The target is the PH domain of zebrafish (Danio rerio) Dedicator of cytokinesis protein 11.

Target sequence: GVMKQGWLQKANINSSLSVSMKVFKRRYFYLSQLPDGSYILNSYKDEKNYKESKGSIYLDSCIDVVPCPKMRRNGFELKMQERYSHYLAADSEAEMEDWVNTIKQALL

Starting minibinder: EDEFDKLLELAGEDEDKIEAKIIVYILQQAHEGKKVTERQKKVFFKLIKEDGYTVEFDDEEFKEVYEELMEEDENQ

Predicted starting complex, target first:
């Protein structure tokens, strides 16, 4: 089932191209449990277009989730095994903390 | 120009990642004083206005370039 859903801004992580600008995309995310028990973050254009996924983050490759305010206000980081982190930002500090806590539960 | 086509060609595993690179490329072209084509501007405005992209700047020069491009659209 869906553990949490809502609007987030997702950063372009291949930002080695520019330290002077950061590009974000506002997407609607669903954190869901797959049949095998692992978790996935799916992103969509809005909360009504869930049939057309715009991207997926498989949490079986995620080793940690931490707040990351230096990247962006209300930001948090998904640390991935062997590759680039994903950077996300919520609309408020309360929502950021709830996302971080919910994802930490999914990682247990 | 060839780099722009390469970016379009790299569409694949992460569409959002490619689109973000297109935004950065166009801003870099404008910052360097190079011509930004009308085709490139159409893509840039679509990404910002329709596809939900935002850009945050650590550098005032890039911010000014961005604002100038956005003003061009408003004046058309």
């Amino acid at each position: 089932g869906v553990m949490k859903q809502g609007w987030l801004q997702k950063a372009n992580i291949n930002s080695s191209l520019s330290v002077s600008m950061k590009v974000f995309k506002r997407r609607y995310f669903y954190l869901s449990q797959l049949p095998d028990g692992s978790y996935i973050l799916n992103s969509y254009k809005d909360e009504k277009n869930y049939k057309e996924s715009k991207g997926s983050i498989y949490l079986d490759s995620c080793i940690d989730v931490v707040p990351c305010p230096k990247m962006r206000r209300n930001g948090f980081e998904l640390k991935m095994q062997e590759r680039y982190s994903h950077y996300l930002a919520a609309d408020s500090e309360a929502e950021m903390e709830d996302w971080v806590n919910t994802i930490k539960q999914a990682l247990l | 120009e060839d780099e722009f086509d390469k970016l379009l060609e790299l569409a694949g595993e992460d569409e959002d990642k490619i689109e973000a690179k297109i935004i950065v490329y166009i801003l870099q072209q404008a910052h360097e004083g190079k011509k930004v084509t009308e085709r490139q501007k159409k893509v840039f405005f679509k990404l910002i206005k329709e596809d939900g992209y935002t850009v945050e700047f650590d550098d005032e020069e890039f911010k000014e370039v961005y604002e100038e491009l956005m003003e061009e659209d408003e004046n058309q």

All structures and binding effects described here come from computation, not from experiment.

## Trial 1: V24Y

V24Y, in the binder's second helix, is predicted to strengthen binding. Val24 rests only on the target's Met21. Tyrosine keeps that contact, reaches target Leu17 and Val23, and hydrogen-bonds to the backbone of Asn12 and Val23. Binder Gln28 also settles against target Leu17, and binder Asp59 gains a backbone hydrogen bond with target Ser20. A large ring with a polar tip seems to suit a site offering both hydrophobic side chains and free backbone groups. This design becomes the baseline.

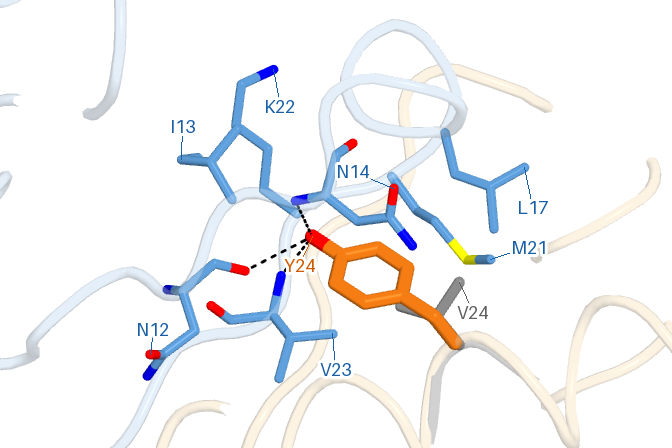
V24Y, with the old side chain in gray, the new one in orange and target residues, including Asn12, Leu17, Met21 and Val23, in blue. Here and below, any dashes link polar atoms that lie close in one sampled model; a bond that most other predictions lack is treated as absent in the text.

## Trial 2: K17R and E56P

Together, K17R and E56P are predicted to be very damaging, and neither is kept. The binder can no longer be placed reliably. Its Lys17 only grazes target Asn12, whereas its strand residue Glu56 pairs with the backbone of target Lys22, lies against Phe24 and forms a salt bridge with Arg72. Proline lacks both the charge and a backbone NH, making it a plausible culprit, though the changes are not tested separately.

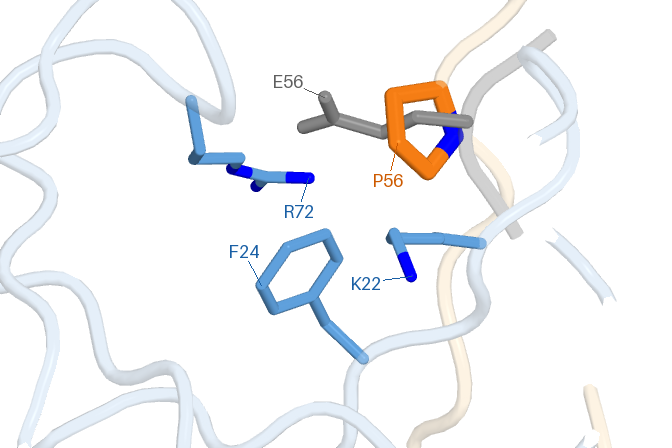
E56P beside target Lys22, Phe24 and Arg72.

## Trial 3: V55L

With V55L, computed binding goes down, so valine stays. In the binder's strand, Val55 sits against target Met21, while leucine contacts Val23 instead. Valine's branching close to the backbone favors strands, and the longer leucine may fit this spot less well.

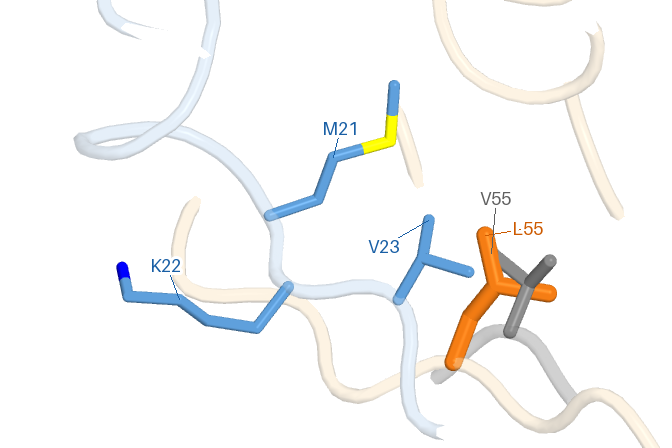
V55L near target Met21, Lys22 and Val23.

## Trial 4: I23Y and F62Q

The pair I23Y and F62Q is predicted to impair binding severely and is dropped. No dependable model of the complex emerges. In the baseline, binder Ile23 in the second helix touches target Val23, and binder Phe62 in the fourth helix covers target Ser20 and Met21. Crowding by tyrosine, loss of hydrophobic cover with glutamine, or both could be responsible.

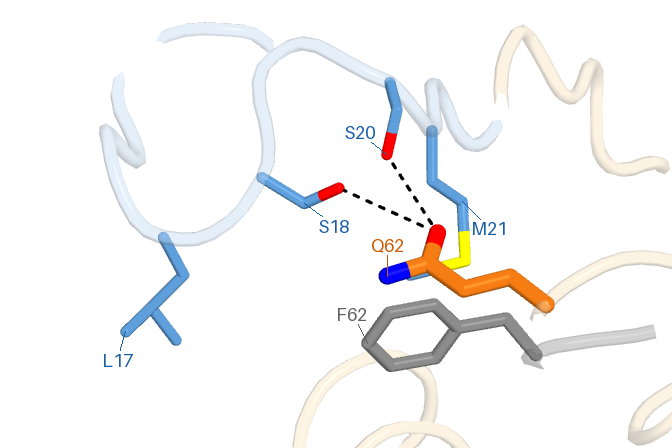
F62Q with target Leu17, Ser18, Ser20 and Met21.

## Trial 5: F57V

Computed binding falls sharply with F57V, and the baseline stands. Phe57, in the binder's strand, lies against target Met21, and with valine the binding arrangement becomes uncertain. Aromatic rings pair well with methionine, and valine is probably too small to fill the same space.

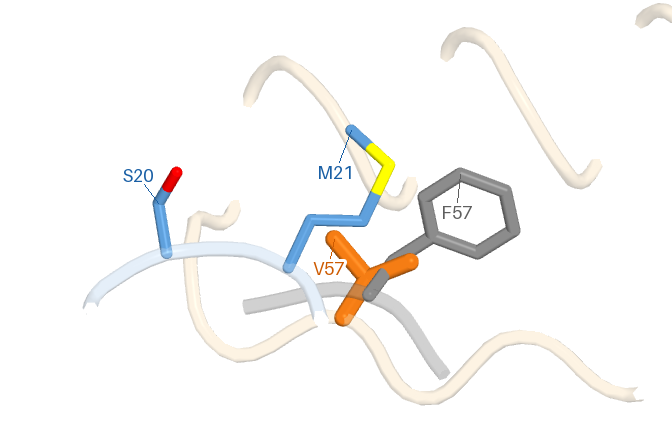
F57V next to target Ser20 and Met21.

## Trial 6: F57Y

F57Y is predicted to weaken binding greatly and is discarded. Tyrosine preserves the ring that meets target Met21, yet the binder again lacks a reliable position. The added hydroxyl may be crowded, or buried without a partner. Together with the valine result, this suggests a close-fitting, nonpolar site.

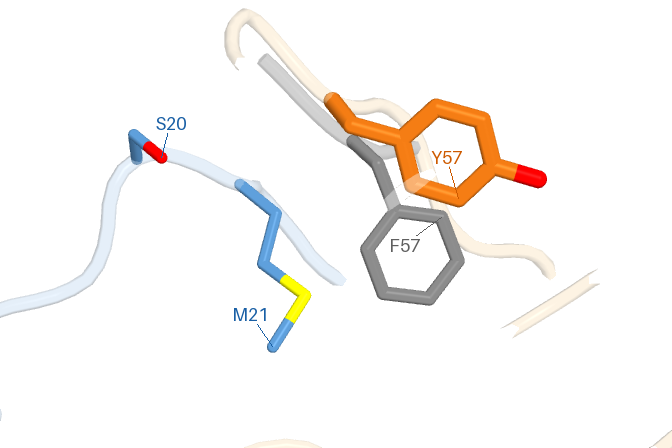
F57Y next to target Ser20 and Met21.

## Trial 7: G52H

G52H is predicted to impair binding, so glycine remains. Gly52, in the loop before the binder's strand, forms a backbone hydrogen bond with target Arg26. Histidine keeps it and adds packing on Arg26, but binder Tyr24 loses its hydrogen bond to target Val23, and binder Gln28 leaves target Leu17. The loop may need glycine's flexibility to seat the rest of the binder.

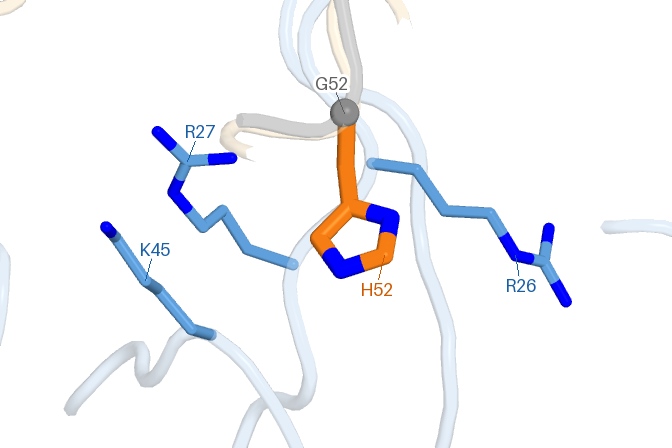
G52H alongside target Arg26, Arg27 and Lys45.

## Trial 8: F62I

Under F62I, computed binding goes down, and the change is set aside. Isoleucine still reaches target Met21 but gives up phenylalanine's contact with Ser20. Farther away, binder Asp16 loses its packing and salt bridge with target Lys25, while the backbone of binder Asp51 gains a hydrogen bond to that lysine. The broad ring probably covers this surface better.

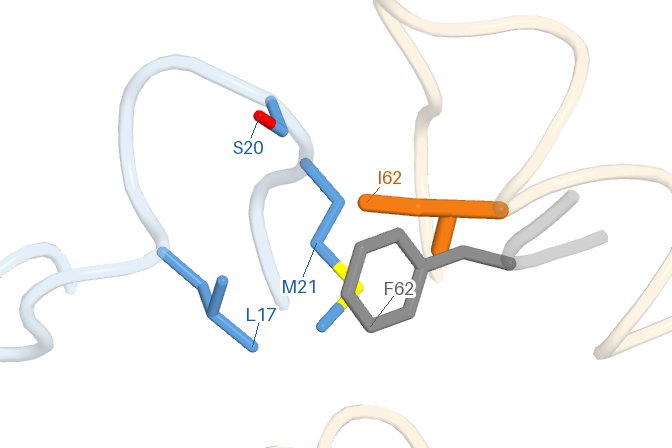
F62I by target Leu17, Ser20 and Met21.

## Trial 9: Y53F and D58K

Combining Y53F and D58K is predicted to be advantageous, and both enter the baseline. In the binder's strand, Phe53 lies on target Val23 and Lys25 as tyrosine did. In the following loop, Lys58 retains the backbone hydrogen bond with target Ser20 but loses aspartate's packing there and its salt bridge with target Lys22. Binder Asp51 gains a backbone hydrogen bond to target Lys25, and binder Gln28 slips off target Leu17. These contacts offer no clear explanation, and neither change can be credited alone.

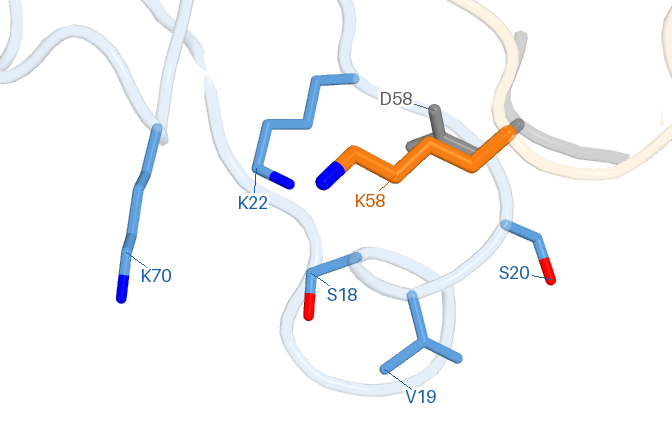
D58K near target Ser20, Lys22 and Lys70.

## Trial 10: F57K and F62L

Computed binding drops steeply when F57K and F62L are made together, and both are rejected. The pair removes binder rings that contact target Met21, leaving no trustworthy bound structure. A charge at position 57 and a smaller side chain at 62 could each hurt, consistent with the earlier single changes at these positions.

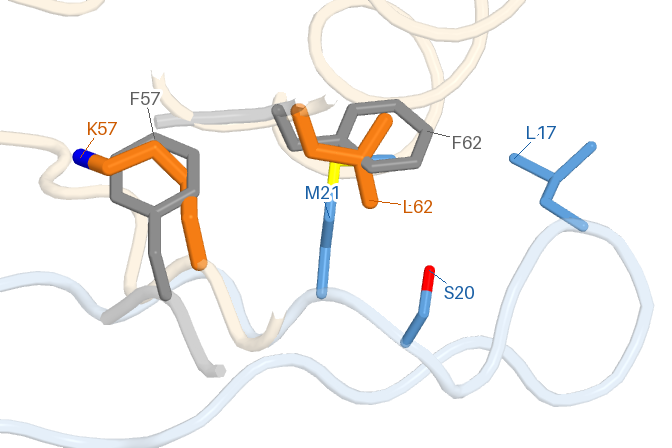
F57K and F62L around target Leu17, Ser20 and Met21.

## Trial 11: D2S

D2S is predicted to be tolerated, leaving binding about the same, and is not adopted. Neither aspartate nor serine at this spot in the binder's first helix makes a lasting contact with the target, which probably explains the indifference.

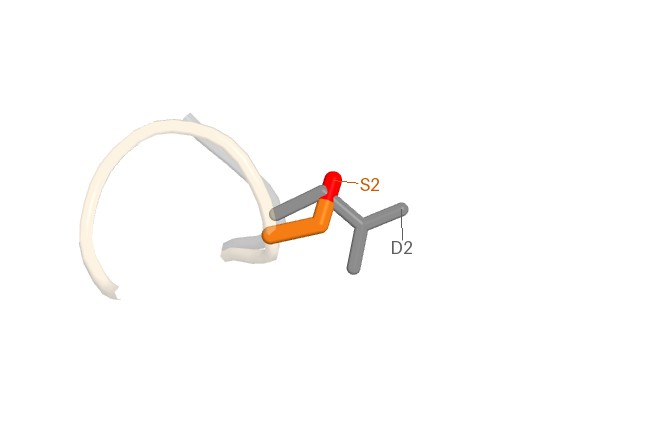
D2S, with the old binder laid onto the new pose and no target residue close enough to draw.

## Trial 12: T54S

With T54S, computed binding goes up, giving a new baseline. Both residues pair the binder's strand with the backbone of target Phe24. Threonine also hydrogen-bonds to target Gln9, whereas serine bonds to Arg72. Binder Glu19 loses its salt bridge with target Lys25. Removing the methyl group may free the hydroxyl to find a more favorable partner.

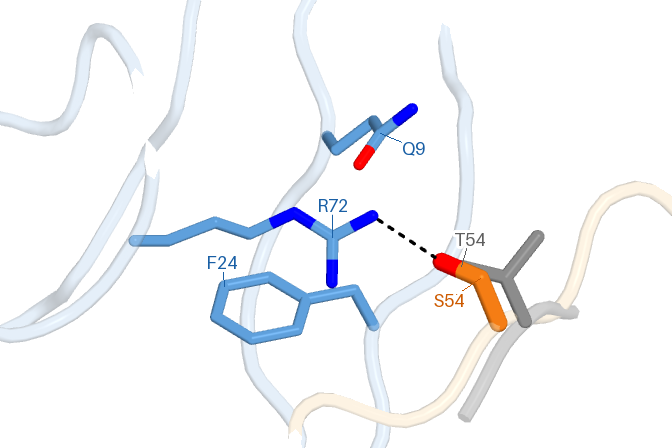
T54S among target Gln9, Phe24 and Arg72.

## Trial 13: E15D and D16Y

E15D with D16Y is predicted to be highly damaging, and the baseline is unchanged. In the binder's loop, Asp15 loses glutamate's faint contact with target Lys54. Next door in the second helix, Tyr16 still touches target Lys25, and adds packing on Asn12 and a hydrogen bond to the Lys10 backbone, but forfeits aspartate's salt bridge with Arg27. Binder Tyr24 also loses its hydrogen bonds to the target backbone and its contact with Asn14. The new contacts apparently cannot offset these losses, though the blame cannot be divided between the changes.

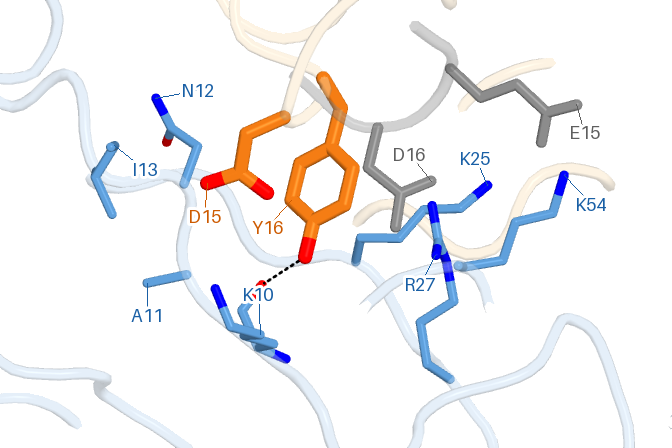
E15D and D16Y with target Lys10, Asn12, Lys25, Arg27 and Lys54.

## Trial 14: K17L

K17L is predicted to weaken binding substantially, so lysine stays. Lys17, in the binder's second helix, merely brushes target Asn12, and leucine makes no stable contact. Hydrogen bonds from binder Asp51 to target Lys25 and from binder Ser54 to target Arg72 disappear. The small local difference does not explain so large an effect.

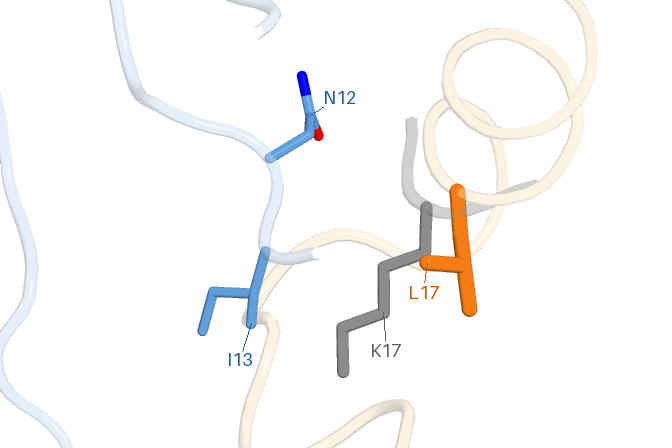
K17L near target Asn12 and Ile13.

## Trial 15: Y24I and F53H

Y24I plus F53H sends computed binding far down, and neither is retained. Binder Ile24 still touches target Ile13, Leu17, Met21 and Val23, but loses Asn14 and cannot make tyrosine's hydrogen bonds. Binder His53 keeps phenylalanine's partners while being more polar.

Binder Gly52 and Asp59 lose their backbone bonds to the target, and binder Asp16 stops packing on target Lys25. Binder Glu19 regains its salt bridge with that lysine, and binder Ala20 meets target Ile13, apparently without compensating. Either change could contribute.

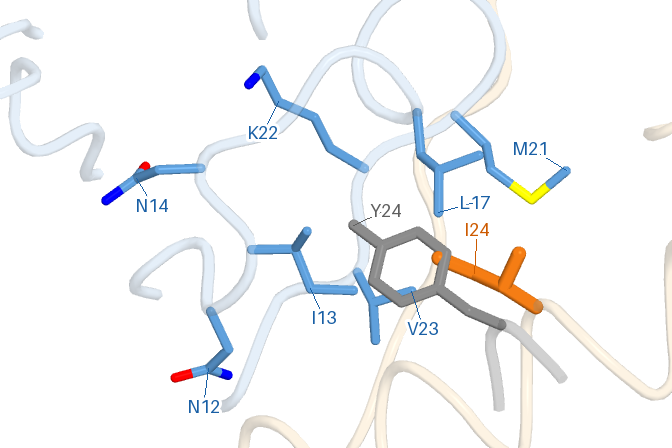
Y24I with target Asn12, Ile13, Asn14, Leu17, Met21 and Val23.

## Trial 16: Q28I

Q28I is predicted to impair binding markedly and is not carried forward. Gln28, in the binder's second helix, only skims target Leu17, while isoleucine packs against it. That looks like a good hydrophobic match, so the contacts do not account for the result.

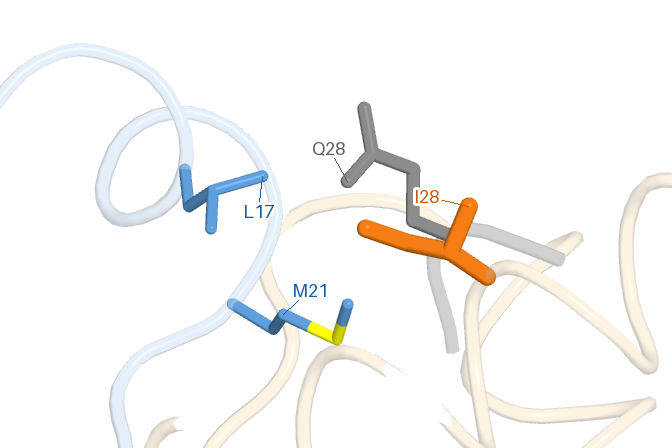
Q28I beside target Leu17 and Met21.

## Trial 17: E15A

Computed binding declines with E15A, which is left out. Alanine removes the binder loop's glancing contact with target Lys54 and forms no other. The loop may prefer a polar residue here, but the contacts give little evidence of the cause.

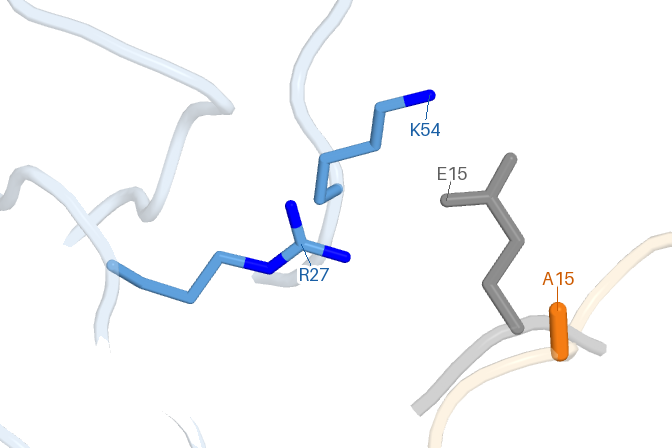
E15A near target Arg27 and Lys54.

## Trial 18: F53L

F53L is predicted to be strongly damaging, and phenylalanine is kept. Leucine touches the same target residues, Val23 and Lys25. However, binder Asp16 no longer packs on Lys25 and binder Tyr24 loses its hydrogen bond to target Asn12, although binder Glu19 recovers its salt bridge with Lys25. A flat ring may support the surrounding interface better than a branched chain.

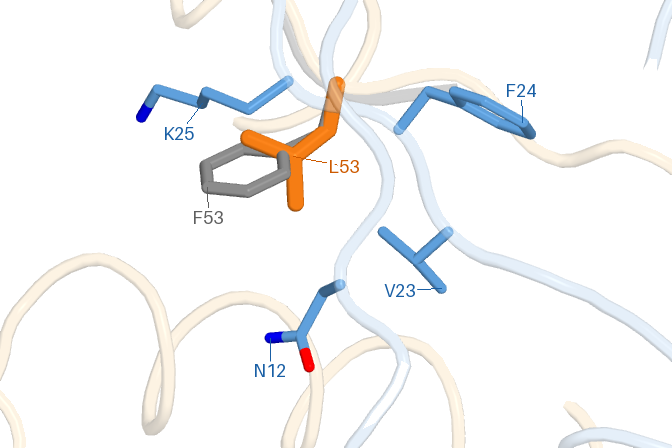
F53L with target Asn12, Val23, Phe24 and Lys25.

## Trial 19: E15N

E15N is predicted to improve binding and joins the baseline. Like alanine, asparagine gives up the faint contact with target Lys54 and makes no lasting one of its own. Here, though, the neighboring binder Asp14 gains salt bridges with target Lys25, Arg27 and Lys54. Asparagine readily adopts turn conformations and may shape the loop so that Asp14 faces this basic patch.

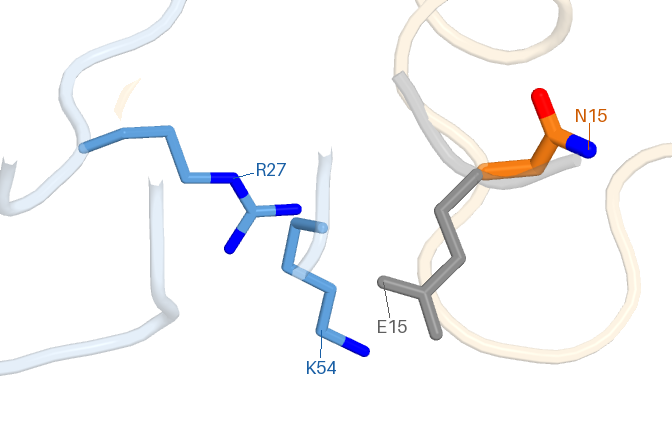
E15N near target Arg27 and Lys54.

## What this target wants from a binder

The best design carries E15N, V24Y, Y53F, T54S and D58K. Its modelled interface is confident, and it is predicted to bind far better than the starting design.

Final minibinder: EDEFDKLLELAGEDNDKIEAKIIYYILQQAHEGKKVTERQKKVFFKLIKEDGFSVEFKDEEFKEVYEELMEEDENQ

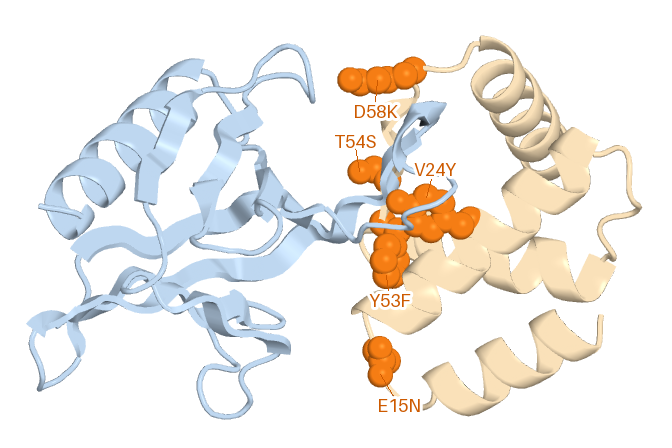
The whole final complex, with the target in pale blue, the binder in pale orange and side chains that differ from the start as orange spheres.

The predictions favor a binder strand and flanking loops that pair with the backbone of target Ser20, Lys22, Phe24 and Arg26. Along this stretch they favor glycine at binder position 52, an aromatic ring at 53, serine at 54 and valine at 55, with Glu56 joining Ser54 in engaging target Arg72.

Target Met21 and Val23 form the hydrophobic center. The favored cover is phenylalanine at binder positions 57 and 62 and tyrosine at 24, whose hydroxyl can reach the target backbone, supported by Ile23 and Leu27. The basic patch of target Lys25, Arg27 and Lys54 is met by binder Asp14 and Asp16, with asparagine preferred between them.

The predictions argue against shrinking the aromatic residues, adding a hydroxyl at 57, or replacing the peripheral Lys17 and Gln28 with leucine and isoleucine. Proline in the strand and loss of Asp16 are also suspect, though each appears only alongside another change. An added contact is not enough, since several changes gain one and still lower computed binding.